Designing a minibinder against a DUF7768 domain-containing protein

A phenylalanine on one of the target's helices sits at the centre of this site, with nonpolar neighbours nearby and charged residues around the rim. The target is a DUF7768 domain-containing protein, and the binder has 77 residues. All structures here are computed, and every effect on binding is a model's judgement of the interface, not a measurement.

Target: MKKVYICSPYRPTGQNPEAERKRNVEKAQTACRLAIDAGYLPLAPHLYFTQMLNDDELFERFLGMAYGSLWLDEADEMWVIGTELSDGMKQELEYARKKNIPVTMKKV

Starting binder: EESKVQRAAKLVKKALKKRLSPRLYENLSPLVDKFFGVFEDDDDDDFTIVIVEDDDGEVLVRVKHGDSIIFFVLASR

A model of the two together, with the target as the first chain:
Amino acid sequence: MKKVYICSPYRPTGQNPEAERKRNVEKAQTACRLAIDAGYLPLAPHLYFTQMLNDDELFERFLGMAYGSLWLDEADEMWVIGTELSDGMKQELEYARKKNIPVTMKKV
Amino acid sequence: EESKVQRAAKLVKKALKKRLSPRLYENLSPLVDKFFGVFEDDDDDDFTIVIVEDDDGEVLVRVKHGDSIIFFVLASR
């Protein structure tokens, strides 16, 4: 079963941060469902590690991203969700490109 | 001489060592090297490292590649 890393925003950047974070989580969940329906194992570290780590604290955000990169190393491909890239998404995309992980842009 | 990428990795590891248990540091420090290592072949001019120390002695390290921020961490005192 192919593994797909879900690269999508988590942290709010706009004026209504709580609602934006909720929408970002729902988009990631929708992308994971699309992956399941397509026969993939979705890997979404930003859905998982943000439950145990405070993404608003810089070192805890780093820990979450470091653990997430281990999941990215196991992925067969990456899906980038949406057209506007957050700083975290740019970091993951650059890493994937350097590791020759195939990248697909998806809208959800 | 030491590249900006190598210096950034050293600063990040230094901050991690001061904040993490020894066991967690041992597990995460190779990840820092692996992450920054994928960028070692890139031109140093494509990188910007911003190091800012606040009044409490905490250091923010921000690494940019072109227009993208590829890493940041609060380096400890």
């Amino acid at each position: 079963m192919k593994k797909v890393y879900i690269c999508s925003p988590y942290r709010p950047t706009g004026q209504n941060p709580e609602a934006e974070r909720k929408r970002n989580v729902e988009k990631a969940q929708t992308a994971c469902r699309l992956a399941i329906d397509a026969g993939y194992l979705p890997l979404a570290p930003h859905l998982y590690f943000t439950q145990m780590l405070n993404d608003d604290e810089l070192f805890e955000r780093f820990l979450g991203m470091a653990y997430g990169s281990l999941w990215l190393d196991e992925a067969d491909e990456m899906w980038v969700i949406g057209t506007e890239l957050s700083d975290g998404m740019k970091q993951e995309l650059e890493y994937a490109r350097k590791k020759n992980i195939p990248v697909t842009m998806k809208k959800v | 001489e030491e590249s900006k990428v190598q210096r950034a990795a050293k600063l990040v590891k230094k901050a991690l060592k001061k904040r993490l248990s020894p066991r967690l540091y041992e597990n995460l420090s190779p990840l820092v090297d692996k992450f920054f290592g994928v960028f070692e072949d890139d031109d140093d001019d494509d990188f910007t490292i911003v190091i800012v120390e606040d009044d409490d002695g905490e250091v923010l390290v921000r690494v940019k590649h072109g227009d993208s921020i590829i890493f940041f961490v609060l380096a400890s005192r």

That phenylalanine is target F62, initially met by binder L16 and V32, from the first and second helices, and F71, from the third strand. Each round makes replacements in the working design, the best so far, and is compared with it.

Round 1, L24F/L28E/D67S, is predicted to bind worse, with no reliable pose. In the binder's second helix, L28 rests against target Y67 and L24 grazes it, while loop residue D67 has no steady partner. Putting a charge at nonpolar position 28 is a plausible cause.

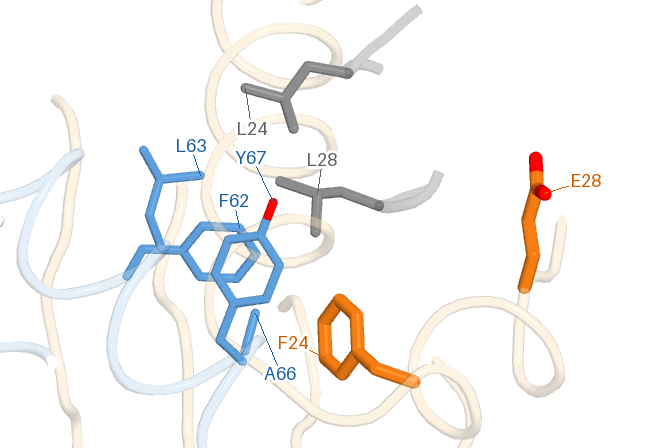
L28E and L24F overlaid on the earlier pose near target F62, L63, A66 and Y67, with old side chains gray, new ones orange and target residues blue. Each close-up shows one of several predicted models, with close polar atoms joined by dashes; the text follows the consensus of the predictions, so the two can differ.

Round 2, F35L/H65E/I69V, leaves predicted binding about the same. In the second helix, F35 lies against target Q91 and Y95, whereas leucine turns to target F62 and A66, perhaps an even trade. Binder strand positions 65 and 69 only brush the target before and after.

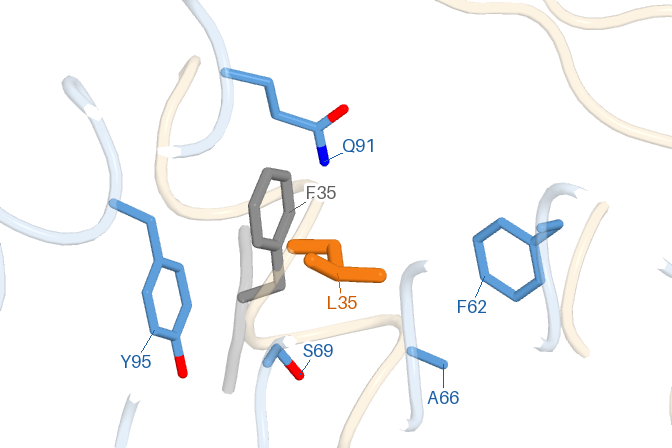
F35L with target F62, A66, S69, Q91 and Y95.

For round 3, L20Y/L28S/I70V, the predicted effect is negative, and the pose becomes uncertain. Binder loop residue L20 originally skims target L63, and I70 makes a backbone hydrogen bond to target Q91. Valine keeps that backbone, so suspicion falls more on small, polar serine facing target Y67, though nothing isolates it.

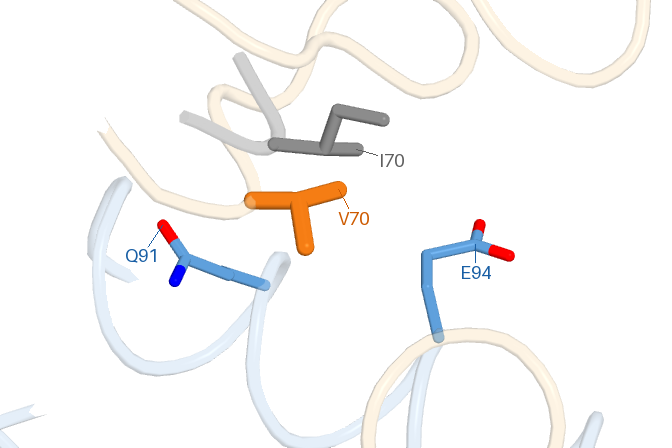
I70V overlaid on the earlier pose near target Q91 and E94.

Round 4, F71V alone, is predicted to be harmful and yields no dependable pose. Valine probably cannot replace the ring's packing against target F62 in this setting.

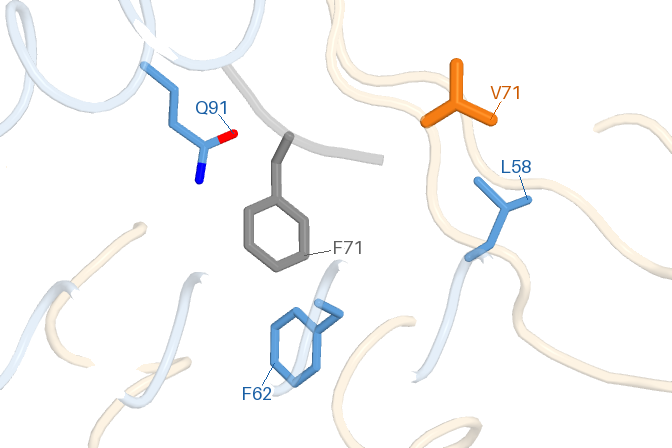
F71V overlaid on the earlier pose near target L58, F62 and Q91.

Round 5, V32Y/K34M/A75N, is predicted to diminish binding, leaving the placement unclear. Tyrosine may crowd target F62 where binder V32 fits, and methionine cannot keep the salt bridge from binder K34 to target D73. Binder A75 has no regular contact to lose.

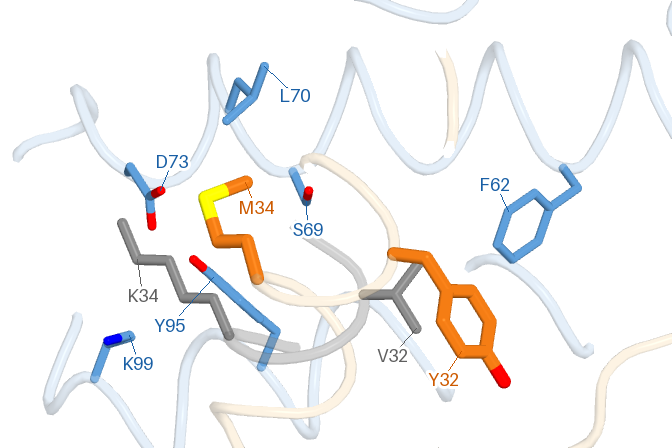
K34M and V32Y with target F62, S69, L70, D73, Y95 and K99.

Round 6, I70L, is predicted to be harmless. Packing against target Q91 takes the place of the backbone hydrogen bond, with no evident advantage, so the starting sequence remains the working design.

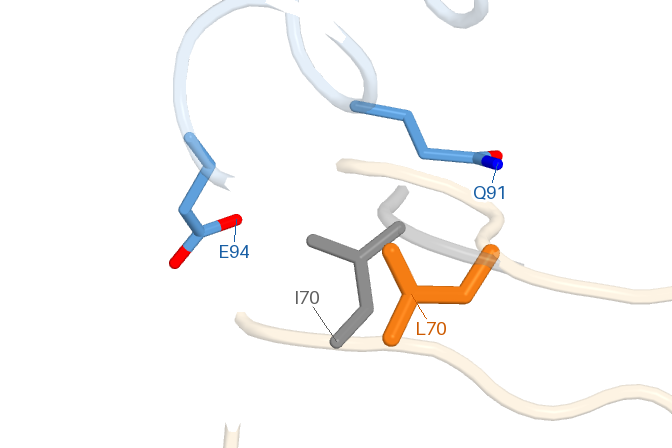
I70L with target Q91 and E94.

Round 7, F35M/F72E/L74P, is predicted to bind far better and becomes the working design. Methionine leaves target Q91 and Y95 to lie across target F62, M65 and A66, a nonpolar surface that should suit its flexible chain. In the third strand, E72 still touches target L58, P74 adds target F59 to its L58 contact, and unchanged F71 now reaches target M65 and Q91. No single replacement can take the credit.

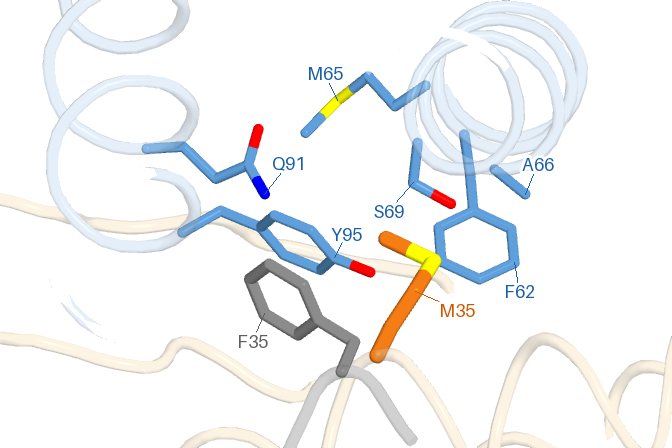
F35M with target F62, M65, A66, S69, Q91 and Y95.

Round 8, V12I/F71V/V73I, makes little predicted difference and is not kept. Binder V71 meets target F62 instead of M65 and Q91, I12 in the first helix closes on F62, and I73 extends to target F59. These larger neighbours, or the changes from round 7, may explain why losing the ring is now tolerated.

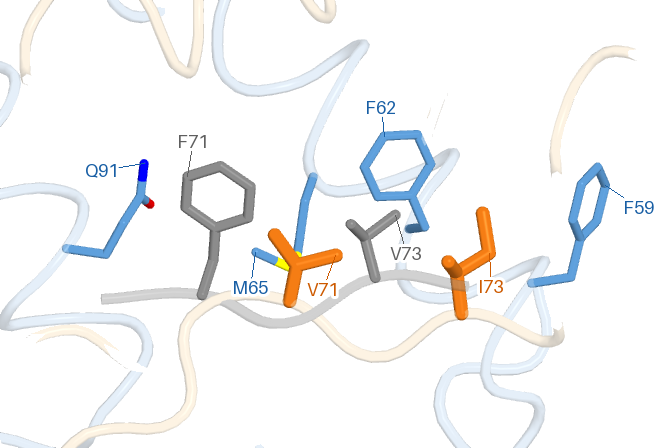
F71V and V73I with target F59, F62, M65 and Q91.

With round 9, R19Q/L28M/V73I, predicted binding again holds level, and the working design stays. In the first helix, glutamine leans on target F59 as arginine does, and binder position 73 stays on target F62. Methionine at 28 shifts from target Y67 to L63 and A66, keeping a nonpolar contact.

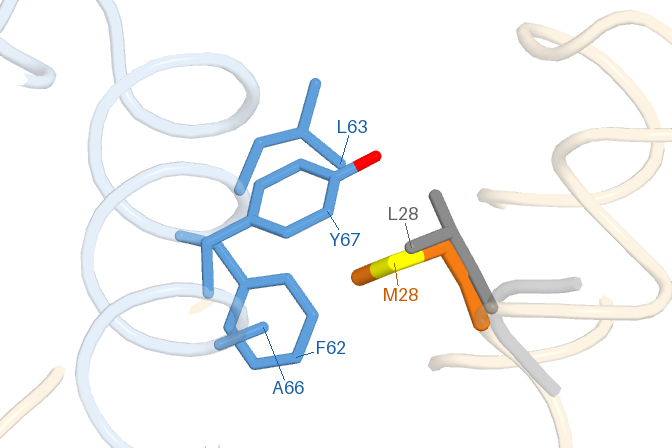
L28M with target F62, L63, A66 and Y67.

Round 10, F39Y/R62V/V73I, is predicted to boost binding and is carried forward. In the second helix, F39 only grazes target E94, while tyrosine settles against target E94 and K98, its hydroxyl suited to this charged rim. Binder I73 spans target F59 and F62, and binder position 62 has no steady contact either way. V73I also appears in two level rounds, which points tentatively to the tyrosine.

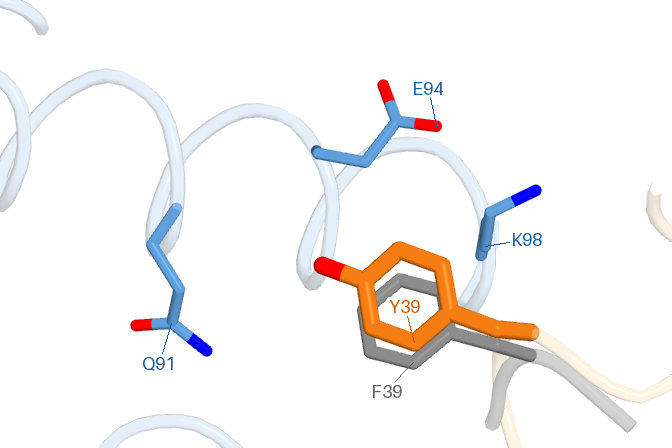
F39Y with target Q91, E94 and K98.

Round 11, R19W/S68D/P74A, is predicted to bind far worse. Tryptophan stays on target F59, but alanine at 74 loses that ring and keeps only target L58. In the third strand, aspartate turns a faint contact with target K90 into a salt bridge, yet sits near the like charge of target D87. Repulsion and thinner packing may outweigh the new bridge.

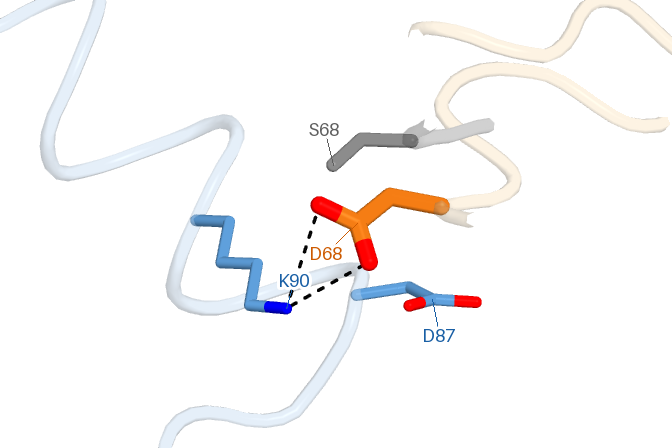
S68D with target D87 and K90.

For round 12, L31F/V32L/L60I, the predicted effect is strongly negative, with no trustworthy pose. Binder L31 normally fits against target A66 and L70, V32 against target F62, and strand residue L60 against target L58. All remain nonpolar, so shape is the likely problem; as in round 5, position 32 grows.

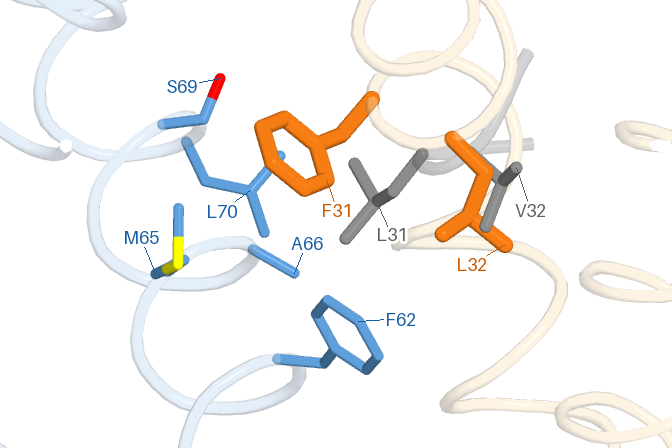
L31F and V32L with target F62, M65, A66, S69 and L70.

Round 13, L20F alone, is predicted to be helpful and joins the working design. Leucine in this loop reaches target F59, while phenylalanine covers both F59 and L63, apparently filling out the nonpolar patch. Nearby, binder A15 gains target F59, R19 pairs with target E60, and L28 moves from target Y67 to L63.

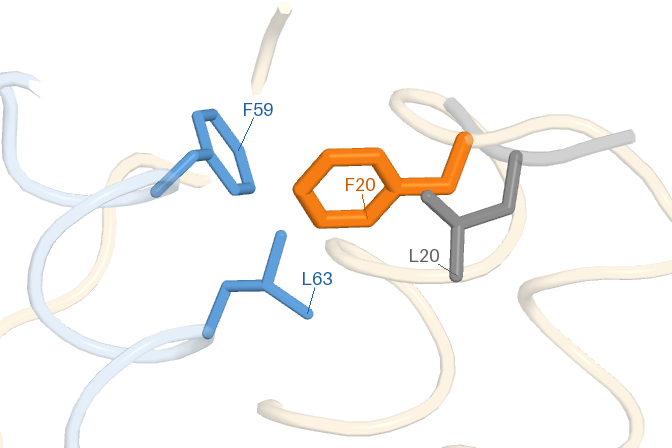
L20F with target F59 and L63.

Round 14, R19Q/H65K/I70L, is predicted to be neutral and is set aside. Glutamine keeps target F59 but gives up the salt bridge to target E60. In the second strand, lysine exchanges histidine's hydrogen bond to target E94 for a salt bridge, while approaching positive target K98. Binder position 70 stays on target Q91, and the gains and losses may cancel.

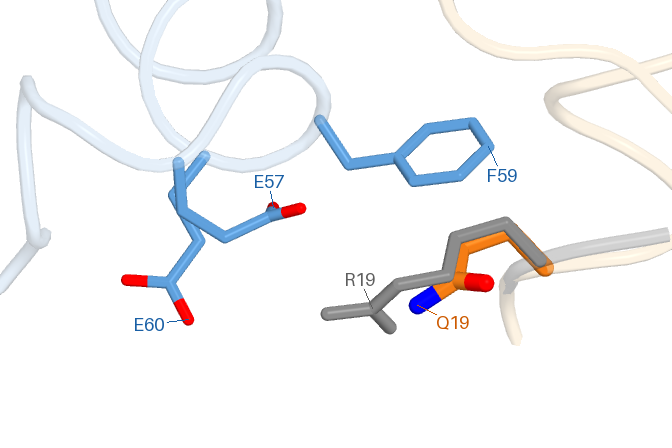
R19Q with target E57, F59 and E60.

Round 15, A15L/L16R/R19Q, is predicted to diminish binding sharply, and no convincing pose emerges. All three first-helix residues normally touch target F59, and L16 also touches target F62. Since R19Q is tolerated in other rounds, the likelier causes are charge at 16 or crowding at 15.

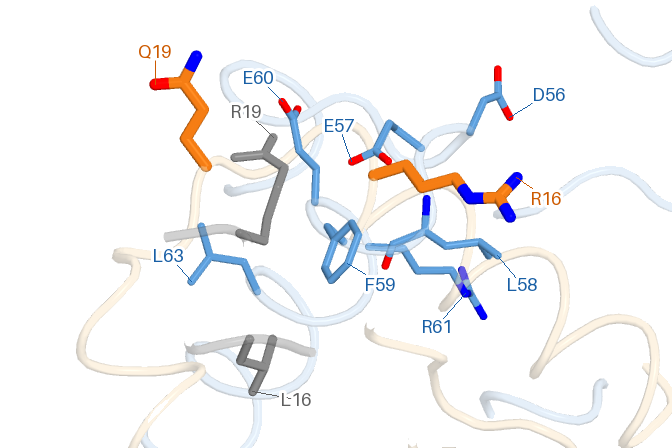
R19Q and L16R overlaid on the earlier pose near target E57, L58, F59, E60 and L63.

Round 16, L28M/L31I/H65K, is predicted to bind worse. Binder position 28 keeps target L63, position 31 keeps target A66 and L70, and lysine again lies between target E94 and K98. The other two replacements appear in level rounds, so branched isoleucine may be shifting the helix, but the contacts do not settle this.

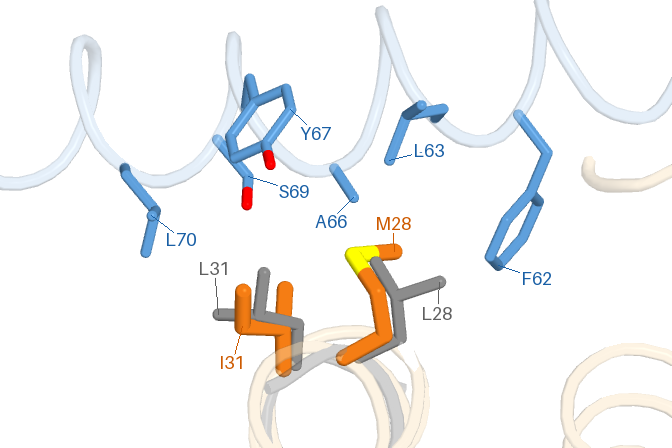
L31I and L28M with target F62, L63, A66, Y67, S69 and L70.

Round 17, V38Y/H65K/E72Y, has a negative predicted effect. Tyrosine at 38, in the second helix, keeps valine's packing on target Y95 and K98 and adds hydrogen bonds to both. However, tyrosine at 72 keeps target L58 but loses glutamate's salt bridge to target R11, and lysine at 65 scarcely reaches target E94. Binder V12 and F71 also leave target F62, so gains at the rim may come at the centre's expense.

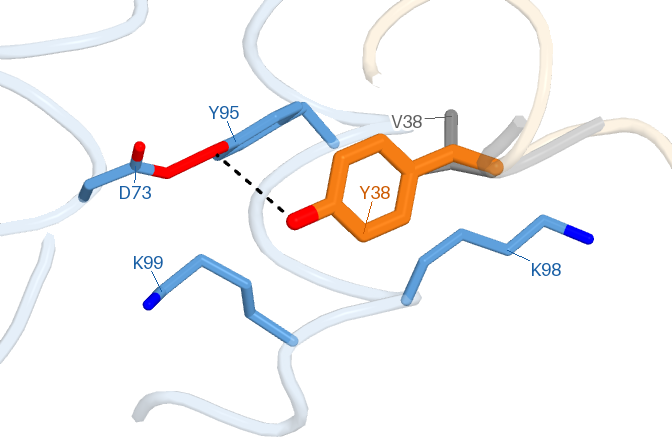
V38Y with target D73, Y95, K98 and K99.

The best design overall is that of round 13, carrying L20F/F35M/F39Y/R62V/E72 in place of F72, together with V73I/L74P. It is predicted to bind far better than the start, with a confidently modelled interface.

Final binder: EESKVQRAAKLVKKALKKRFSPRLYENLSPLVDKMFGVYEDDDDDDFTIVIVEDDDGEVLVVVKHGDSIIFEIPASR

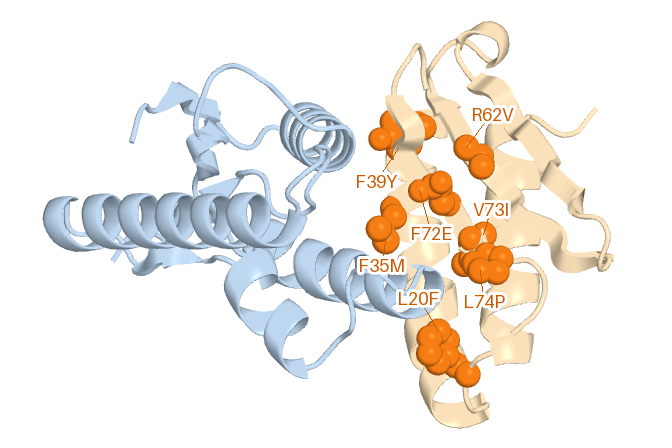
The final complex, with the target pale blue, the binder pale orange and side chains that differ from the start as orange spheres.

The predictions favor a closely fitted nonpolar cover over target L58, F59, F62, L63, M65, A66 and L70. On the binder, that means phenylalanine at 20, leucine at 16 and 31, valine at 32 and a nonpolar residue at 28. Methionine at 35 and proline at 74 belong to the largest predicted gain, and phenylalanine is the safer choice at 71. At the rim, the favored design pairs binder K34 with target D73, Y39 and H65 with target E94, D42 with target K98, and E72 with target R11, while positions 19 and 70 allow some variation.

The predictions argue against charged or small polar residues at binder positions 16 and 28, extra bulk at 15, 31 and 32, and an acid beside target D87, although each warning comes from combined replacements. New polar contacts at the edge are not expected to pay when central packing is lost.